The target was an HK97 gp10 family phage protein from the TACK group of archaea, possibly a single domain of the full protein. Its binding site lay across a set of strands and their neighbouring loops, where aromatic side chains were interspersed with charged ones.

Target sequence: MSRLTEVLKLVREILGEHEPIIEVIEHSLRDDREYLNIKMTIERKNAVIMIREYVREGNIVAYGYYFRTAGHEEWWDNRPHHREVPTYPDHEHVDGKIEPLKGRSIEEFLRHLGELLEE

The binder was a nanobody (VHH), which began as: QVQLVESGGRLVQTGGSLRLSCAASGDTLSKYSVGWFRQAPGKEREFVAAIYQFRGSTYYADSVAGRFTISRDNAKNTVALQMNSLKPEDTAIYYCAAAYMDNVDELAEYWGQGTQVTVSS

In silico complex, binder last:
Amino acid sequence: MSRLTEVLKLVREILGEHEPIIEVIEHSLRDDREYLNIKMTIERKNAVIMIREYVREGNIVAYGYYFRTAGHEEWWDNRPHHREVPTYPDHEHVDGKIEPLKGRSIEEFLRHLGELLEE
Amino acid sequence: QVQLVESGGRLVQTGGSLRLSCAASGDTLSKYSVGWFRQAPGKEREFVAAIYQFRGSTYYADSVAGRFTISRDNAKNTVALQMNSLKPEDTAIYYCAAAYMDNVDELAEYWGQGTQVTVSS
């Protein structure tokens, strides 16, 4: 089972009630490596979600999870540029600020979005 | 997959400017984070600058911050490094590199052959 398939299953289980429009921007699978880039929109909420993962030998070595609505923007990633945060290299960007990231899995991100999408 | 070719390296004087170009073939560079690295004689290769795939953000090594600017031209399928206020310490072979995701600075997978930059006193 590809990582893309796993991620799409999680999206449908966790965010399916929001009826996201899903577009696979890029999926590259070769040897021991898989790259995925998924864009999702939820029109009723004016929300844009981007999910990117790079997997090597079954391990997620890099990720970028993005969420934007009117008045709110955040993303989680593990770029090693913010050594000052205690969760380094994992961190989140919330409305232009760098903050420690307590969760790091796609499932945690999607459940977090589910909460944000409830008014 | 993607093939990278650097150009623009030459001899310049201290305080001068130089623009390097990284041209890609075989794939579209906009799908990748792209970085510049350099290696001076007798030293290990070091990171210089990156332009990321997501949101086009940039990141610079402390030694070049404020002097170098990385930029992307998707229409030409190139990435450039504008180098200003050059110092003898900037003398090196400069390499272009690419990776999926915003991880070229640690997980670069595709490399060019390099272009020589020499900064004279």

Residues are numbered sequentially along each chain, without an antibody numbering scheme. All structures and binding outcomes were computed rather than measured.

In the starting model, binder Phe54 in CDR2 lay against target Arg52, Tyr66 and Trp75, and binder Met101 in CDR3 against target Tyr35, Arg52, Tyr54, Ala62 and Tyr63. Salt bridges joined binder Lys31, Arg55, Asp102, Asp105 and Glu109 to target Glu26, Glu73, Arg52, Arg79 and Arg33, respectively. Each variant was made from the best design so far, called the template, and compared with it.

## Variant 1: Y32F

On a first computed look, Y32F seemed to help binding. The mutation removed a hydroxyl from CDR1 while keeping the aromatic ring. Neither tyrosine nor phenylalanine made a lasting contact with the target, so the contacts did not explain the gain. This variant became the template.

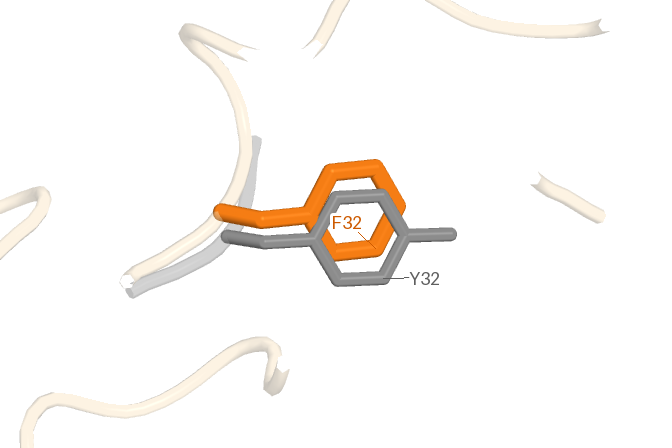
Close-up of Y32F, with the old side chain gray and the new one orange; target residues, blue in close-ups, are too distant to be drawn here. Throughout, dashed lines are the polar contacts of just the one model drawn; the text goes by what most predictions agree on, which may be fewer bonds.

## Variant 2: F54T

Against the target, F54T made for a much worse predicted binder. The CDR2 phenylalanine had rested against target Arg52, Tyr66 and Trp75, whereas the variant could not be placed reliably. Small, polar threonine probably could not replace a broad ring among these flat side chains. Phe54 was retained.

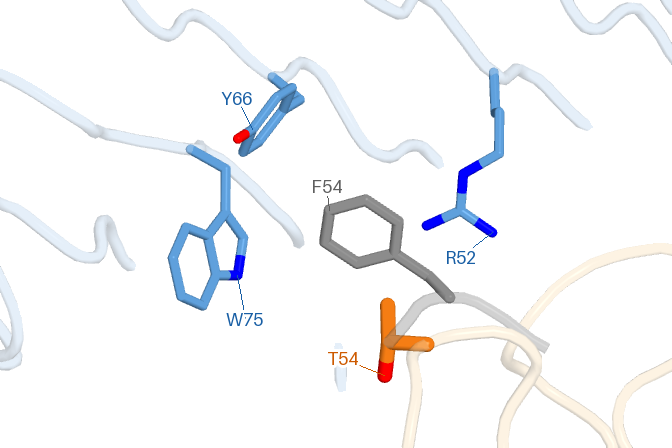
F54T laid onto the template's pose, with target Arg52, Tyr66 and Trp75.

## Variant 3: S57G/Y100W

The predicted effect of S57G/Y100W was weaker binding. Binder Ser57 in CDR2 had only grazed target Arg79, while Tyr100 in CDR3 had lain against target Tyr35. The new contacts were uncertain. Glycine may have loosened its loop, or tryptophan may have been too bulky, but the effects could not be separated. Neither mutation was kept.

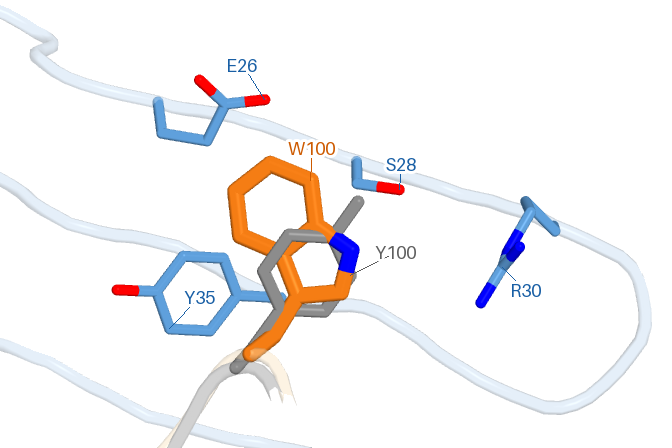
Y100W laid onto the template's pose, with target Glu26, Ser28, Arg30 and Tyr35.

## Variant 4: Y110H

The Y110H variant was predicted to perform far worse than the template. Tyr110, at the end of CDR3, had formed a hydrogen bond with target Arg30 in the template. No dependable arrangement emerged with histidine, so it was unclear whether that bond or some effect on the loop itself accounted for the loss. The template was unchanged.

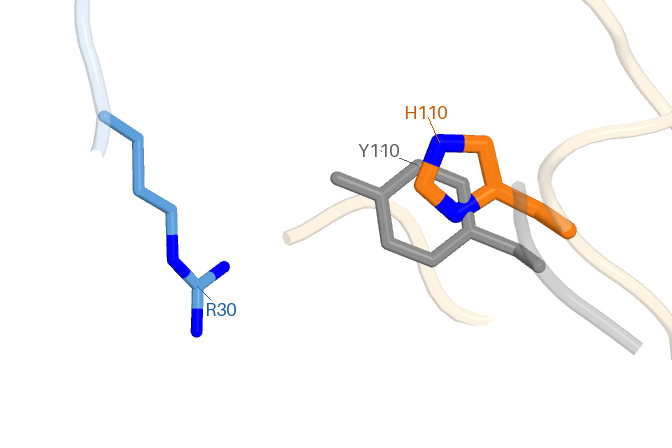
Y110H beside target Arg30.

## Variant 5: L107I

When binding was modelled for L107I, the result was a large loss relative to the template. Leu107 in CDR3 had touched target Val61, and the variant had no well-defined placement. Isoleucine matches leucine in size and hydrophobicity but branches closer to the backbone, which suggested that shape mattered here. Leucine stayed.

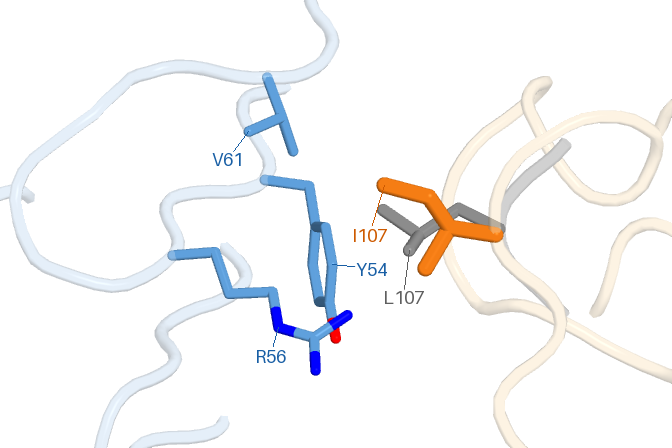
L107I superimposed on the template's pose, with target Tyr54, Arg56 and Val61.

## Variant 6: Q53N

Against the template, Q53N was expected to lose on binding. Gln53 in CDR2 had hydrogen-bonded to target Arg52 in the starting model but only brushed it in the template. Asparagine carries the same amide on a shorter chain, so reach may have mattered, although the faint old contact and uncertain new geometry explained little. The mutation was dropped.

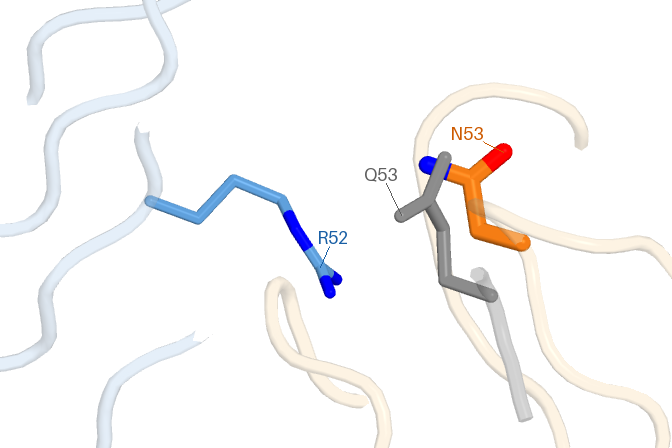
Q53N beside target Arg52.

## Variant 7: L107D

In brief, L107D seemed to hurt predicted binding. The mutation put a carboxylate where the CDR3 leucine had met target Val61, and the resulting complex was poorly defined. A charged group is costly to strip of water and was probably a poor partner for valine, though the loss was smaller than with isoleucine. Leu107 remained.

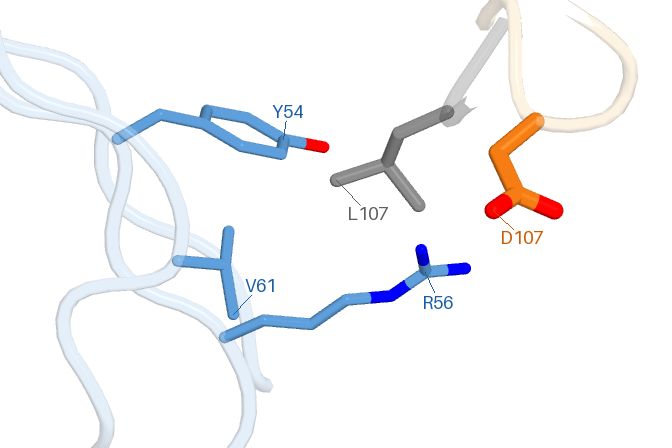
L107D with target Tyr54, Arg56 and Val61.

## Variant 8: Y59L

Y59L made for a far poorer predicted binder and was not carried forward. Tyr59 in CDR2 had leaned on His81 in a target loop, but no contacts could be confidently assigned to leucine. Although hydrophobic, leucine lacks the flat aromatic face that may have suited the histidine ring.

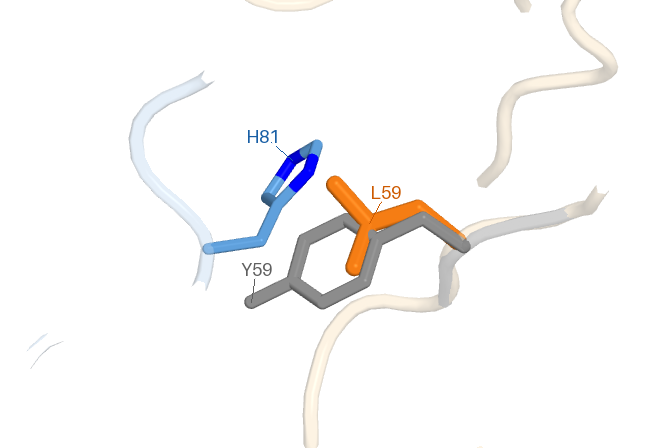
Y59L laid onto the template's pose, beside target His81.

## Variant 9: Y59G

The expected effect of Y59G was much weaker binding. Glycine removed the whole CDR2 side chain that had met target His81, and the binder's position became uncertain. Added backbone flexibility may have contributed, but together with the leucine result, the loss pointed to a need for the ring. The template stood.

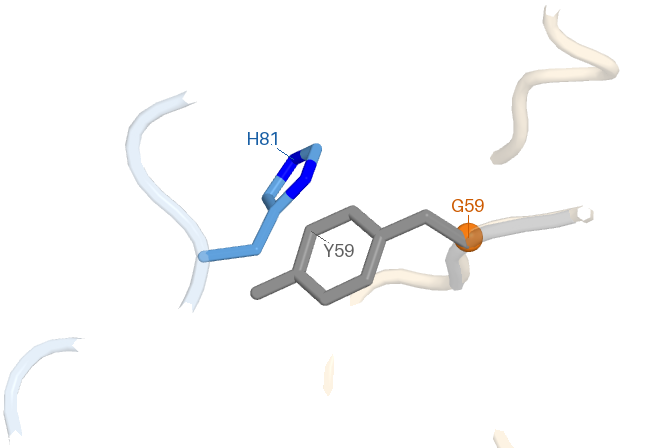
Y59G laid onto the template's pose, beside target His81.

## Variant 10: L107Q

Against the target, the L107Q variant was computed to perform far worse than the template. Glutamine placed a neutral amide where the CDR3 leucine had contacted target Val61, and no trustworthy bound arrangement resulted. A polar group appeared to suit this nonpolar contact poorly even without a charge. The variant was set aside.

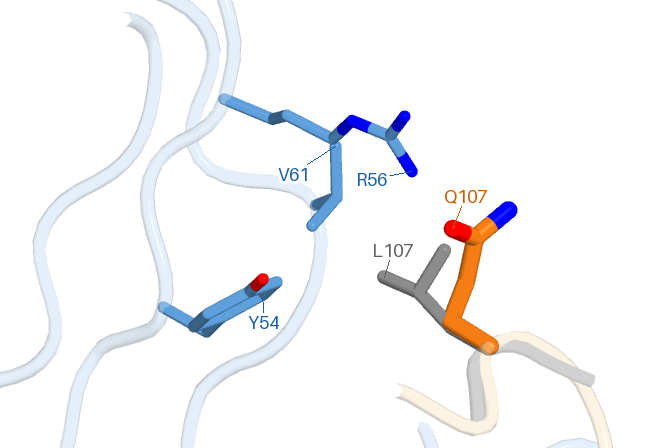
L107Q superimposed on the template's pose, with target Tyr54, Arg56 and Val61.

## Variant 11: D105L

Binding was next examined for D105L, and the prediction was a loss relative to the template. There, Asp105 in CDR3 had made a hydrogen bond to target His81. Leucine's contacts were unresolved, but its side chain cannot form such a bond, which plausibly accounted for the decline. Asp105 was kept.

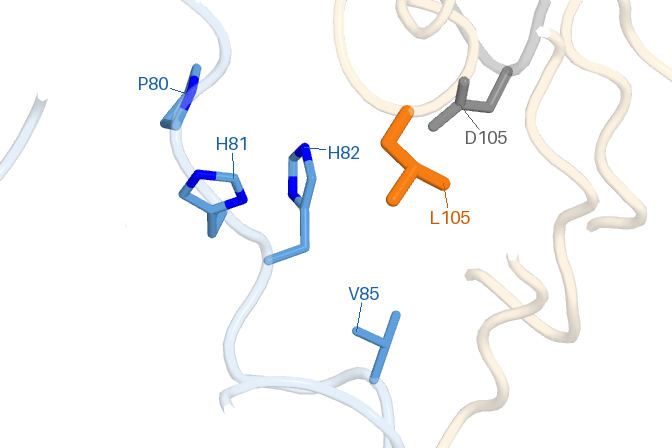
D105L with target Pro80, His81, His82 and Val85.

## Variant 12: Y100T

Compared with the template, Y100T was predicted to lose on binding by a wide margin. The CDR3 tyrosine had sat against target Tyr35, while the threonine variant could not be positioned with confidence. Threonine preserved a hydroxyl but probably lacked the reach and surface to engage the target ring. Tyr100 stayed in place.

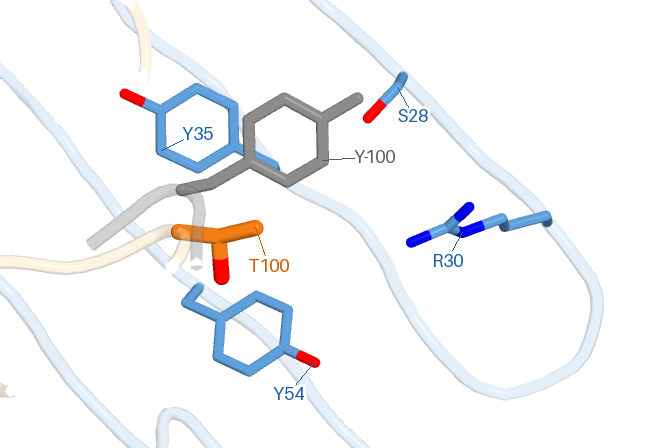
Y100T with target Ser28, Arg30, Tyr35 and Tyr54.

## Variant 13: K31R

At a glance, K31R seemed to hurt modelled binding severely. Lys31 in CDR1 had formed a salt bridge with target Glu26, and the variant gave no reliable complex. Since arginine is also positive, charge could not explain the result. Its larger, planar head group may have fitted less well than the compact amine of lysine, which was retained.

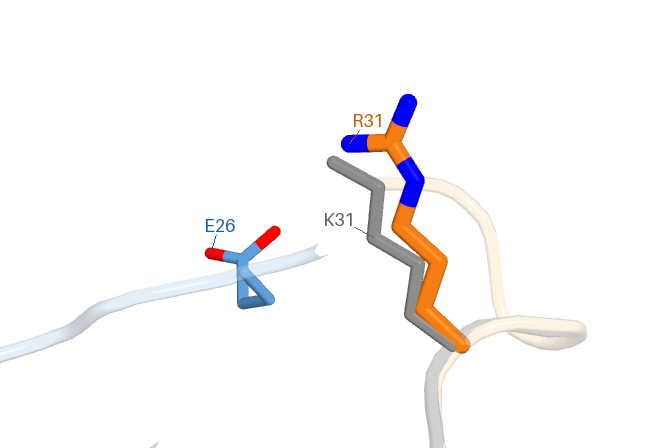
K31R laid onto the template's pose, beside target Glu26.

## Variant 14: F54Y/Y100R

Against the target, F54Y/Y100R made for a much worse predicted binder. Binder Phe54 had contacted target Arg52, Tyr66 and Trp75, and binder Tyr100 target Tyr35; neither replacement could be located reliably. The added hydroxyl may have crowded the first patch, or the arginine may have been repelled by nearby target Arg30. Neither mutation was tested alone, and both were discarded.

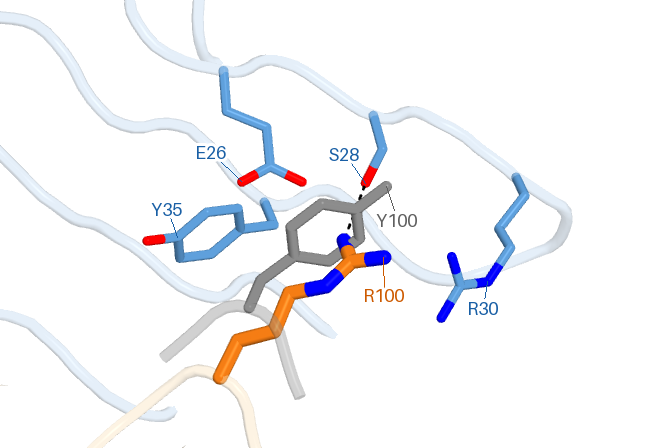
Y100R with target Glu26, Ser28, Arg30 and Tyr35.

## Variant 15: K31D/R55L

The predicted effect of K31D/R55L was far weaker binding. Binder Lys31 had paired with target Glu26, while Arg55 in CDR2 had paired with target Glu73 and lain against Trp75. The new geometry was uncertain, but aspartate reversed one positive charge and leucine removed the other. Loss of either salt bridge, or both, could have been responsible. The template kept both basic residues.

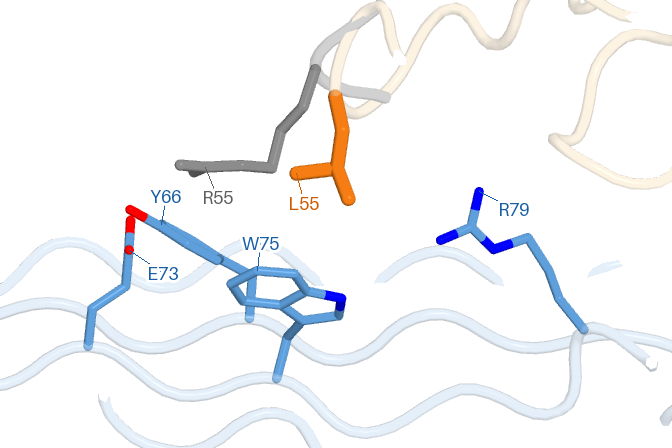
R55L laid onto the template's pose, with target Tyr66, Glu73, Trp75 and Arg79.

## Variant 16: Y59F/D102E

The Y59F/D102E variant was predicted to perform far better than the template. The binder shifted on the target, and where Tyr59 in CDR2 had met target His81, Phe59 lay against target Val85. In CDR3, Glu102 preserved the aspartate's salt bridge to target Arg52 and its packing against Arg79.

Losing the hydroxyl may have suited the ring to a nonpolar neighbour, and the longer acid may have let the salt bridge hold in the new orientation. Neither mutation could be credited alone. Both joined Y32F in the new template.

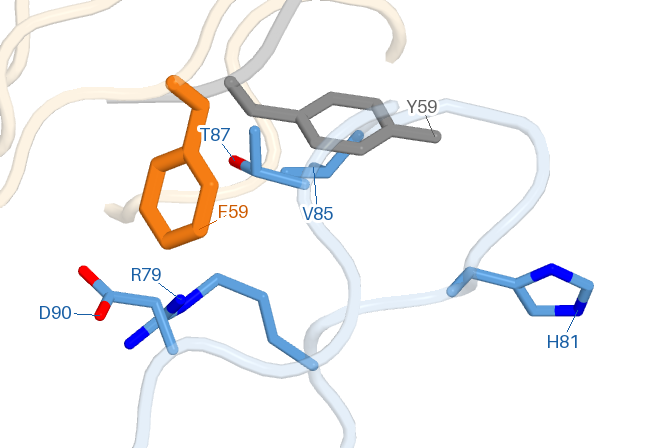
Y59F with target Arg79, His81, Val85, Thr87 and Asp90.

## Variant 17: L107F

When binding was computed for L107F, the result was a large loss relative to the template. In the shifted complex, Leu107 of CDR3 had rested on target Tyr54. Phenylalanine might have paired with that ring, but no convincing placement emerged, perhaps because it was too large or rigid for the space. Leucine was again retained.

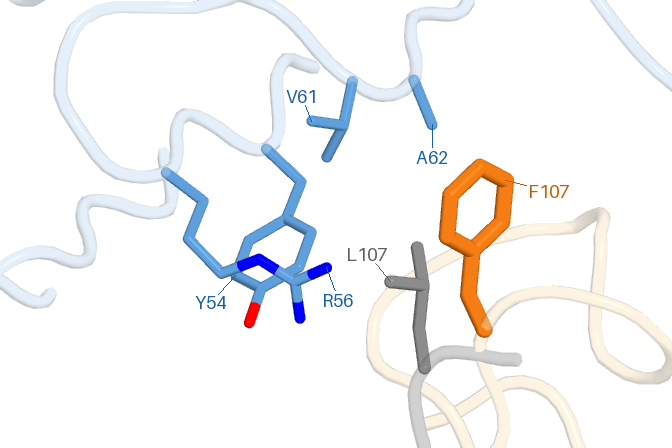
L107F with target Tyr54, Arg56, Val61 and Ala62.

## Variant 18: Y110R

Against the template, Y110R was expected to win on binding, and it was carried forward. Tyr110 in CDR3 had hydrogen-bonded to target Arg30, whereas Arg110 had no persistent target partner. Binder Glu109 also lost its packing against target Tyr54. These changes did not explain the gain, but they suggested that the bond to Arg30 was dispensable in this template.

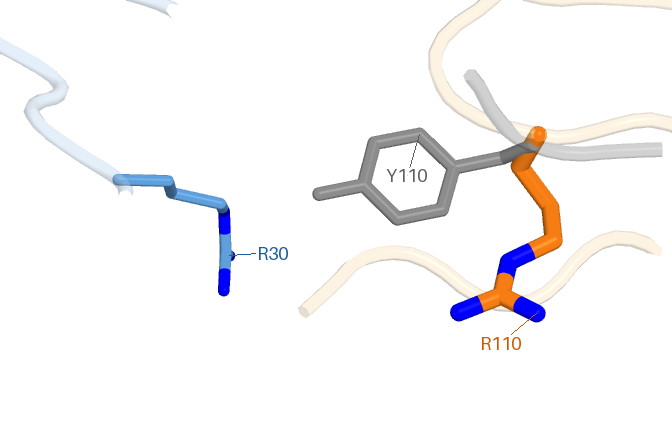
Y110R beside target Arg30.

## The resulting design

The best design overall carried Y32F/Y59F/D102E/Y110R. It was predicted to bind far better than the starting nanobody, and its interface was modelled with confidence.

Final sequence: QVQLVESGGRLVQTGGSLRLSCAASGDTLSKFSVGWFRQAPGKEREFVAAIYQFRGSTFYADSVAGRFTISRDNAKNTVALQMNSLKPEDTAIYYCAAAYMENVDELAERWGQGTQVTVSS

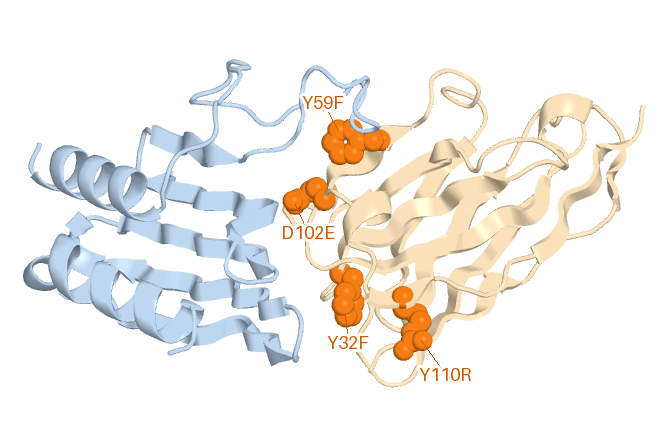
The whole final complex, with the target pale blue, the binder pale orange and the side chains that differ from the start as orange spheres.

## What the target asked of a binder

The predictions favoured aromatic and hydrophobic side chains across the target's strands. Binder Phe54 covered target Arg52, Tyr66 and Trp75, and binder Tyr100 covered target Glu26, Ser28 and Tyr35. Binder Met101, never varied, lay among target Tyr35, Arg52, Tyr54, Ala62 and Tyr63. At binder position 107, against target Tyr54 and Val61, leucine was preferred to isoleucine, aspartate, glutamine and phenylalanine. Binder position 59 appeared to need an aromatic ring facing the target's loops, where Phe59 finally rested on target Tyr88.

Around this packing, the favoured design offered complementary charges: binder Lys31 to target Glu26, Arg55 to target Glu73, Glu102 to target Arg52, and Glu109 to target Arg33, with a further hydrogen bond from Glu109 to target Tyr54. Binder Phe32 and Arg110 were also favoured, though neither held a steady target contact.

The predictions argued against replacing the rings at binder positions 54, 59 and 100 with small or aliphatic residues, shortening Gln53, exchanging Asp105 for leucine, placing histidine at 110, or giving up the positive charges at 31 and 55 together. Even the conservative L107I and K31R were strongly disfavoured, so the target appeared to select for side-chain shape as well as charge and hydrophobicity.